Side-chain replacements in a nanobody against a DUF5659 protein

The target is a DUF5659 domain-containing protein from Planctomycetaceae, possibly one domain of it.

Target sequence: MSRSVNVVAMVKDGERFVFLFDAESAPQLLQTFGHYAADPELNFTWYDAAVLSQRVRQLQAEAKETTTKFRRSA

Starting nanobody, numbered sequentially along the chain: QVKLEESGGGLVQAGGSLRLSCAASGRTSSINAMGWFRQTPGKERELVAAIYVEDGFTHYADSVKGRFTISRDNAKSTVYLQMNSLKPEDTAVYYCAAIVLAIEREYWGPGTQVTVSS

The predicted pose of the binder on its target:
Amino acid sequence: MSRSVNVVAMVKDGERFVFLFDAESAPQLLQTFGHYAADPELNFTWYDAAVLSQRVRQLQAEAKETTTKFRRSA
Amino acid sequence: QVKLEESGGGLVQAGGSLRLSCAASGRTSSINAMGWFRQTPGKERELVAAIYVEDGFTHYADSVKGRFTISRDNAKSTVYLQMNSLKPEDTAVYYCAAIVLAIEREYWGPGTQVTVSS
Repeated sequence: MSRSVNVVAMVKDGERFVFLFDAESAPQLLQTFGHYAADPELNFTWYDAAVLSQRVRQLQAEAKETTTKFRRSA
Repeated sequence: QVKLEESGGGLVQAGGSLRLSCAASGRTSSINAMGWFRQTPGKERELVAAIYVEDGFTHYADSVKGRFTISRDNAKSTVYLQMNSLKPEDTAVYYCAAIVLAIEREYWGPGTQVTVSS
């Protein structure tokens, strides 16, 4: 089982938002946060998107320090 | 504290272009994201475009993709919204906003009117 996949999560009003990503899929995940923030029917704001985006960037920086190869898991 | 000042709004004919600017002043080094919202009377404001300061990543509402471009001047804490191929539906008050995550705050400008005539 690969450990090259990263997880970011947020709990809001009892609801869990959980996302998996790797270095290749990180840009798509950041776009997903933006789409969620633009969706008026989701309890997900651009502030929430900024919080999760910051965490994604932190995890990417940590992964670059270890310099590992990994494949995106879908 | 962060203060935001918009400029560049005005009246333009459909098909035309405008460039909005938002200058941030104060404790700007802690800003994580800046963006543009718009609001028409009787409707909730909507996110138009956002840019993340750390890496320049951008997001756009579907209604403006391909027509609007957000950019940032790294040296000045200023963001721009280039609005091309404007439509009457783009008529709104446009607000600049910024997020500072370290103190859990959102900041808003006073807004600038954009009016697109047919």

All structures and binding effects here are predicted by computer, not measured in a laboratory.

1. The first round pairs Y52T with A98M. The binder's Y52, in CDR2, rests against target A50, S53 and R57, while its A98, in CDR3, grazes target W46. The pair likely makes a much looser binder than the baseline, the best design so far. No reliable bound arrangement emerges. Threonine may be too short to replace the ring, though methionine could also contribute.

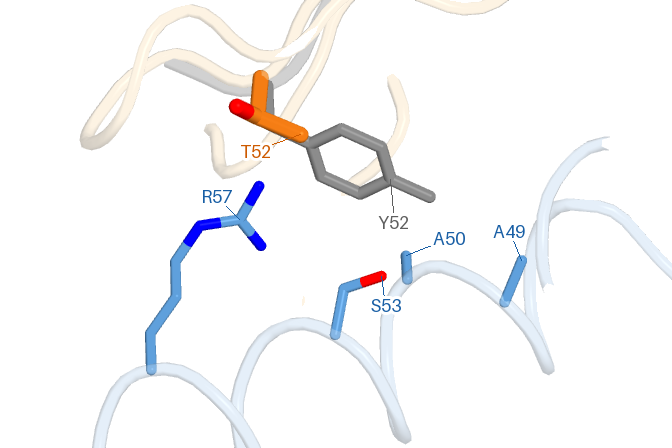
Y52T overlaid on the baseline pose near target A50, S53 and R57, with the old side chain gray, the new one orange and target residues blue. Throughout, dashed lines are the polar contacts of just the one model drawn; the description keeps to bonds found in a majority of the models.

2. Next come Y52A and I99T, the latter replacing a CDR3 isoleucine that touches target W46, Y47 and A50. If the binder takes on both, its engagement will likely be severely impaired. Its placement becomes uncertain, plausibly because both replacements remove nonpolar surface.

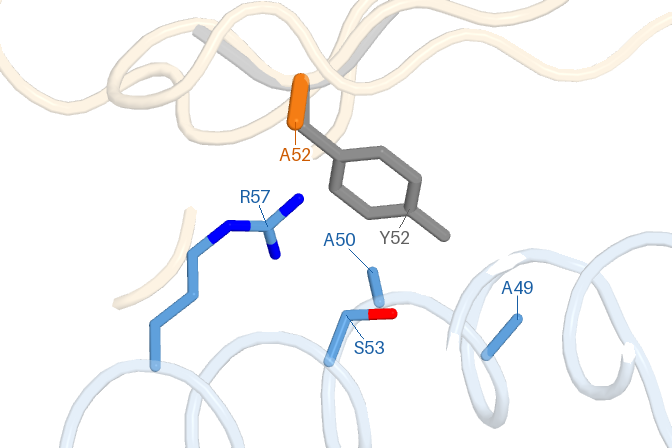
Y52A overlaid on the baseline pose near target A50, S53 and R57.

3. G35A adds a methyl group in CDR1, where glycine skims target W46, and I99Y puts a ring in place of the isoleucine beside W46 and Y47. Predicted affinity falls sharply. The model cannot settle on a complex, and either addition might crowd the target's tryptophan.

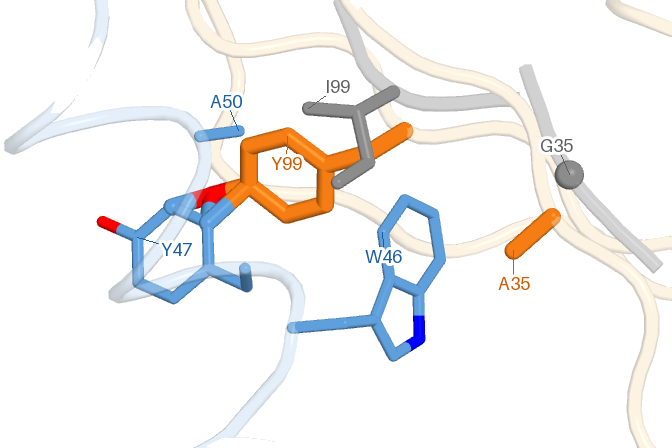
I99Y and G35A with target W46, Y47 and A50.

4. This round combines F57L and I99F. The binder's F57, in CDR2, lies against target L30 and Q31, and I99 against W46, Y47 and A50. Our model estimates that the pair greatly diminishes binding, and gives no dependable pose. Both positions stay hydrophobic, so shape probably matters at one or both.

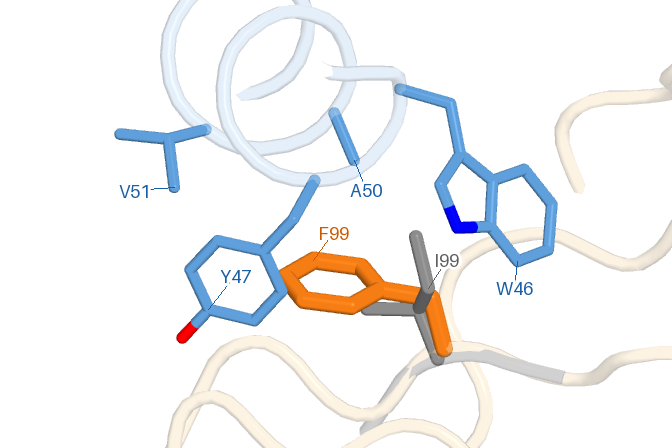
I99F overlaid on the baseline pose near target W46, Y47, A50 and V51.

5. E54K reverses a CDR2 charge next to target R57, and A97L enlarges a CDR3 alanine touching target W46. The binder bearing both is predicted to fall far short of the baseline. With no trustworthy pose, the cause is open: leucine may not fit, or lysine may repel the arginine.

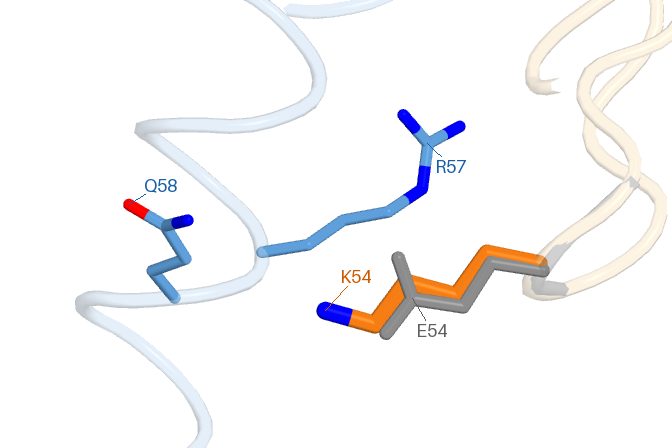
E54K overlaid on the baseline pose near target R57 and Q58.

6. Y52F removes the hydroxyl from the ring contacting target A50, S53 and R57, while A98D puts an acid at the edge of target W46. Together they likely make a far looser binder, with no well-defined position on the target. A poorly accommodated charge could be responsible, so this does not prove that the hydroxyl is needed.

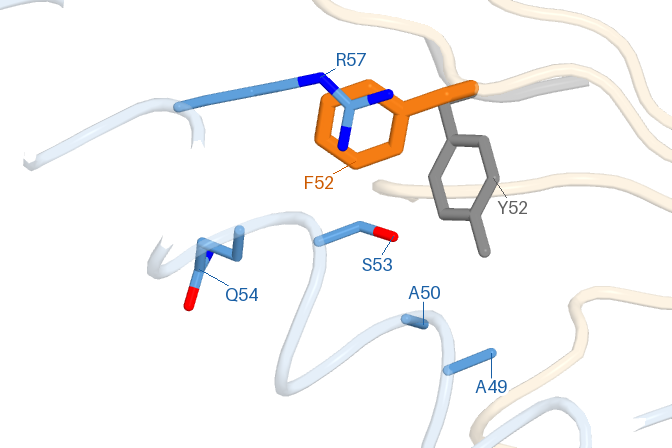
Y52F overlaid on the baseline pose near target A50, S53 and R57.

7. D55V replaces a CDR2 aspartate that forms a salt bridge with target R57. If the binder takes on this replacement, its engagement will likely be greatly enhanced, and D55V enters the baseline. Valine nestles against target L30, S53 and R57. Binder A33 gains contact with W46, binder L47 moves from W46 to A37, Y52 trades R57 for A49, and F57 leaves Q31. An exposed salt bridge often earns little because both charges must shed water, so a compact nonpolar group may seat the loop better.

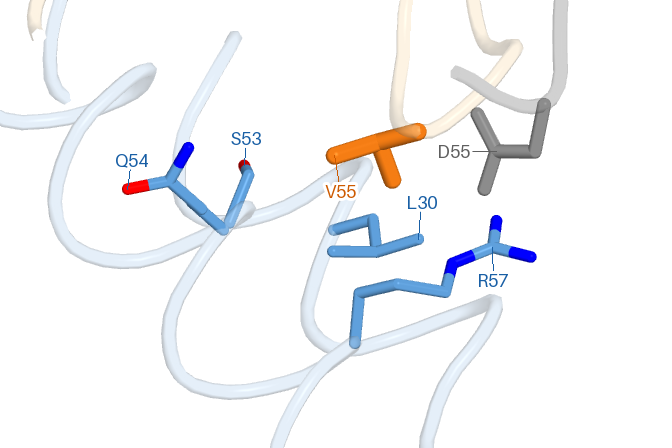
D55V with target L30, S53, Q54 and R57.

8. E54K returns, now with I103T. Binder E54 at this stage hydrogen-bonds to target Q54, while I103 in CDR3 has no lasting target contact. Predicted affinity rises, and both replacements are kept. Neither new residue touches the target steadily, but binder N32 gains a hydrogen bond to Q54 and V55 now leans on it too. The benefit may be indirect and cannot be assigned to either replacement. Lysine's acceptance here casts suspicion on A97L in round 5, although the background has changed.

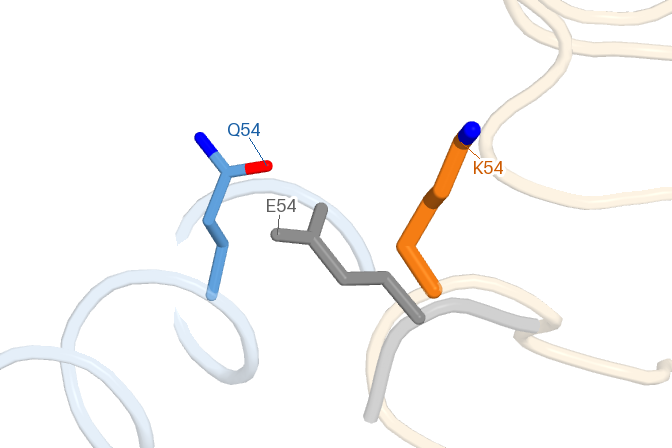
E54K with target Q54.

9. F57T shrinks the ring now lying on target L30 and S53, and E106L removes a CDR3 charge that brushes target W46 and Y47. Our model estimates that binding drops steeply, and it finds no convincing complex. Lost coverage of L30 is a plausible cause, but E106L may share the blame.

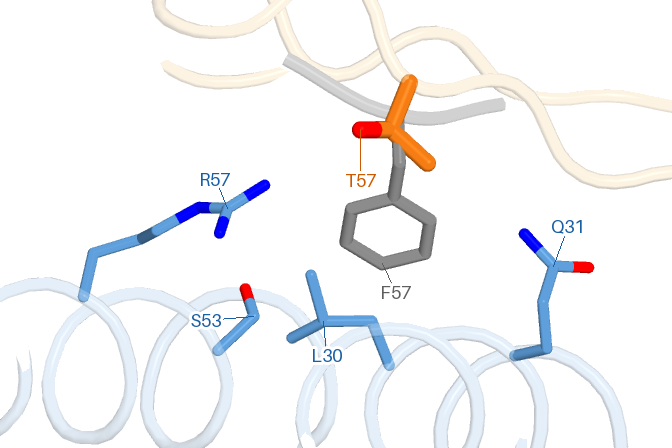
F57T overlaid on the baseline pose near target L30, Q31, S53 and R57.

10. F57I changes that same contact with target L30 and S53 on its own. The binder bearing it is predicted to underperform the baseline by a wide margin. Isoleucine still reaches L30 but misses S53, and the backbone of binder T58 loses its hydrogen bond to target Q31. A flat ring apparently spans this surface as a branched chain cannot.

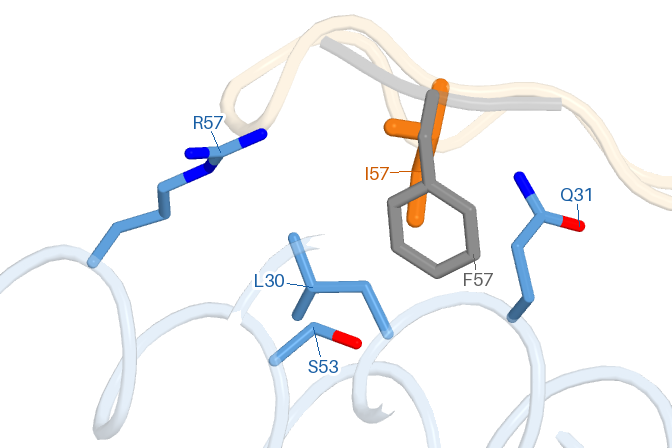
F57I with target L30, Q31, S53 and R57.

11. Y52K replaces the tyrosine now covering target A49 and A50, and E104W enlarges a CDR3 residue that just reaches target Y47. The pair likely makes a much looser binder, whose docking is unresolved. Lysine's charge seems ill suited to two alanines, though tryptophan's bulk may also interfere.

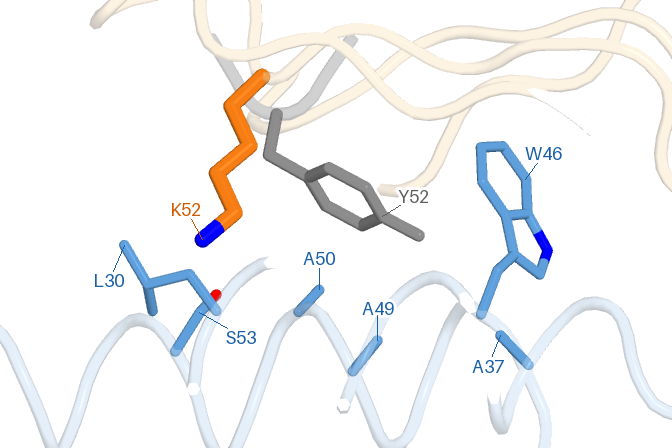
Y52K overlaid on the baseline pose near target W46, A49, A50 and S53.

12. Y52V alone puts a small hydrophobic residue in place of the ring over target A49 and A50. If the binder takes it on, engagement will likely be badly impaired. No credible pose remains, suggesting that this site needs the ring's reach as well as nonpolar character.

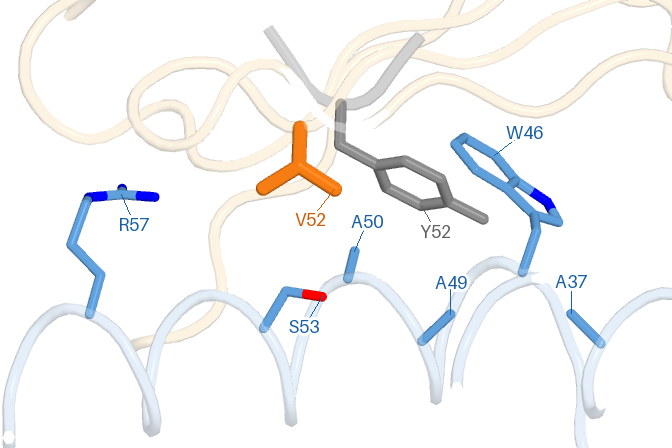
Y52V with target A37, W46, A49, A50, S53 and R57.

13. V55A trims the valine touching target L30, S53, Q54 and R57, while I99L moves the branch point of the side chain against target W46 and Y47. Predicted affinity rises, and both join the baseline. A55 retains the S53 contact and a backbone hydrogen bond to R57, and L99 still meets both aromatic residues. Binder Y52 gains W46 and binder K54 gains target Q54, while binder A50 loses W46. The loops may settle more comfortably, but neither replacement can be credited separately.

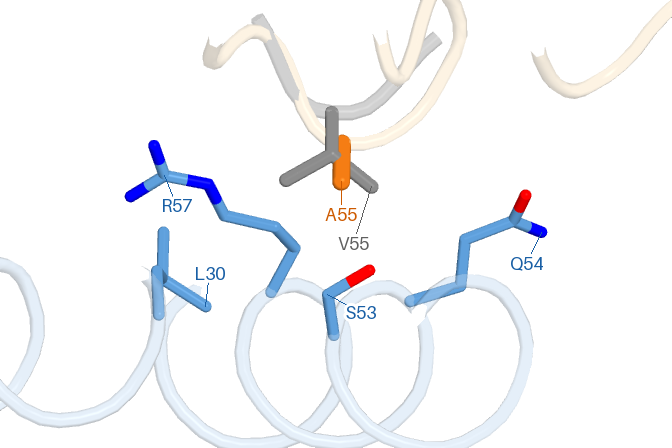
V55A with target L30, S53, Q54 and R57.

14. F57Y adds a hydroxyl to the ring on target L30 and S53, and A98L enlarges the alanine bordering target W46. Our model estimates that they strongly diminish binding, leaving the pose in doubt. Either a buried hydroxyl or crowding by leucine could explain it.

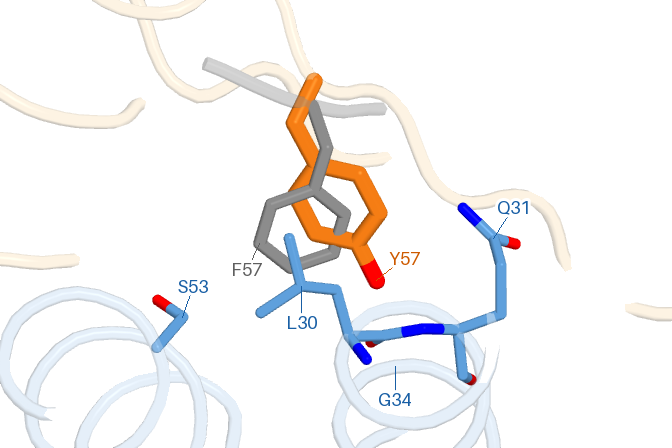
F57Y overlaid on the baseline pose near target L30, Q31, G34 and S53.

15. Y52V is tried on the updated baseline, where the tyrosine touches target W46 as well as A49 and A50. The binder bearing it is predicted to do far worse and again lacks a reliable pose. Valine probably cannot fill the space the ring occupies.

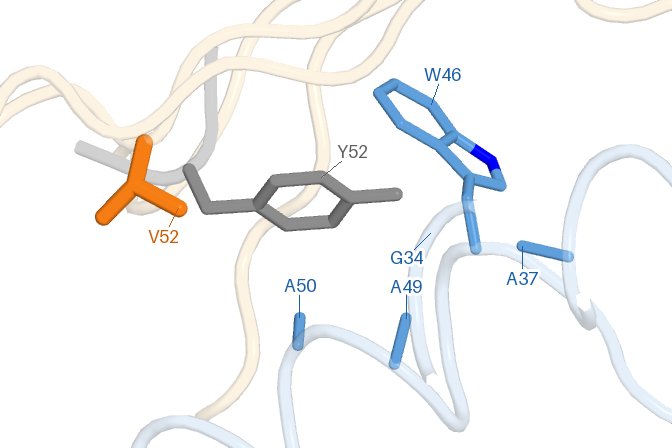
Y52V overlaid on the baseline pose near target A37, W46, A49 and A50.

16. A97F puts a ring in place of the methyl touching target W46, and E104V removes a charge at the fringe of target Y47. They likely make a far looser binder, which the model cannot place with certainty. As with A97L, crowding at W46 is plausible, though neither enlargement is tested alone.

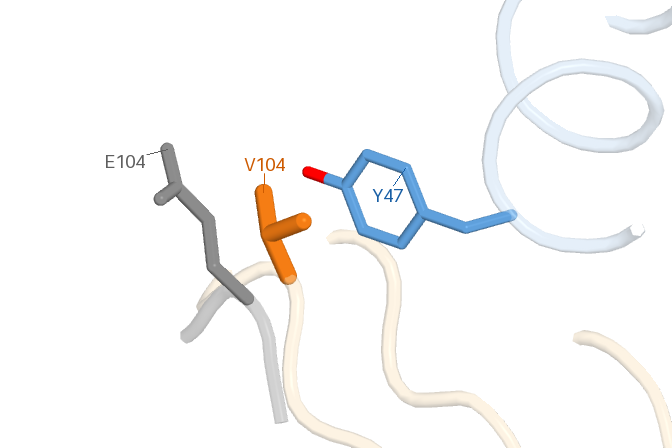
E104V overlaid on the baseline pose near target Y47.

17. Y52N puts a short amide in place of the ring on target W46, A49 and A50, while E104V again alters the residue near target Y47. If the binder takes on both, engagement will likely be heavily impaired. No clear complex emerges. Asparagine probably covers this nonpolar patch poorly, although E104V may contribute.

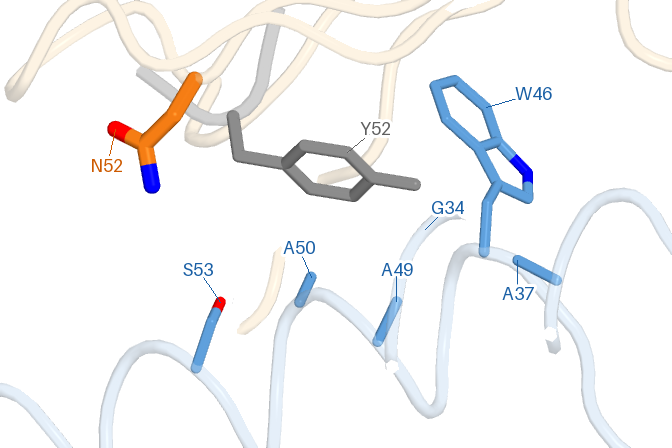
Y52N overlaid on the baseline pose near target W46, A49, A50 and S53.

The best design comes from round 13 and carries E54K, D55A, I99L and I103T relative to the start. It is predicted to bind far better than the starting nanobody, with a confidently modelled interface.

Final sequence: QVKLEESGGGLVQAGGSLRLSCAASGRTSSINAMGWFRQTPGKERELVAAIYVKAGFTHYADSVKGRFTISRDNAKSTVYLQMNSLKPEDTAVYYCAALVLATEREYWGPGTQVTVSS

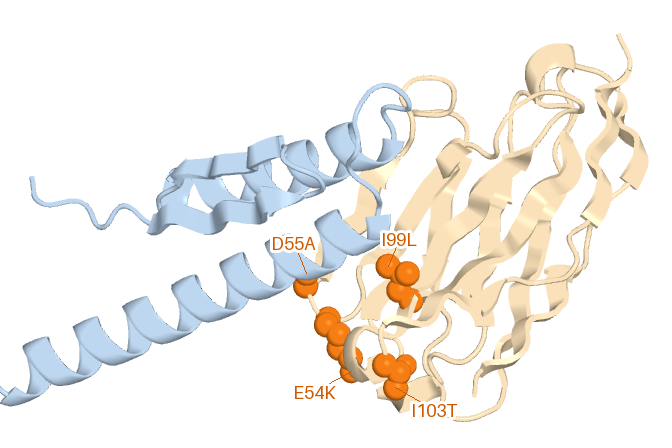
The final complex, with the target pale blue, the binder pale orange and side chains that differ from the start as orange spheres.

The predictions favor a close, largely nonpolar fit to the target's helices, centered on W46. Binder A33, F37, Y52, A97 and L99 surround that tryptophan, and E106 hydrogen-bonds to it. Leucines at binder positions 99 and 101 cover target Y47, with L101 extending to A50 and V51.

In CDR2, the predictions favor tyrosine at 52 over target W46, A49 and A50, phenylalanine at 57 against L30 and S53, and a small uncharged residue at 55 rather than an acid paired with R57. Hydrogen bonds complete the site: binder N32 to target Q54, the A55 backbone to R57, the T58 backbone to Q31, and H59 to the backbone of H35.

The clearest thing to avoid is giving up the ring at binder position 52 or 57. Larger residues at 97 and 98, and aromatic or polar ones at 99, also accompany large predicted losses, but only in paired replacements, so those warnings are less certain.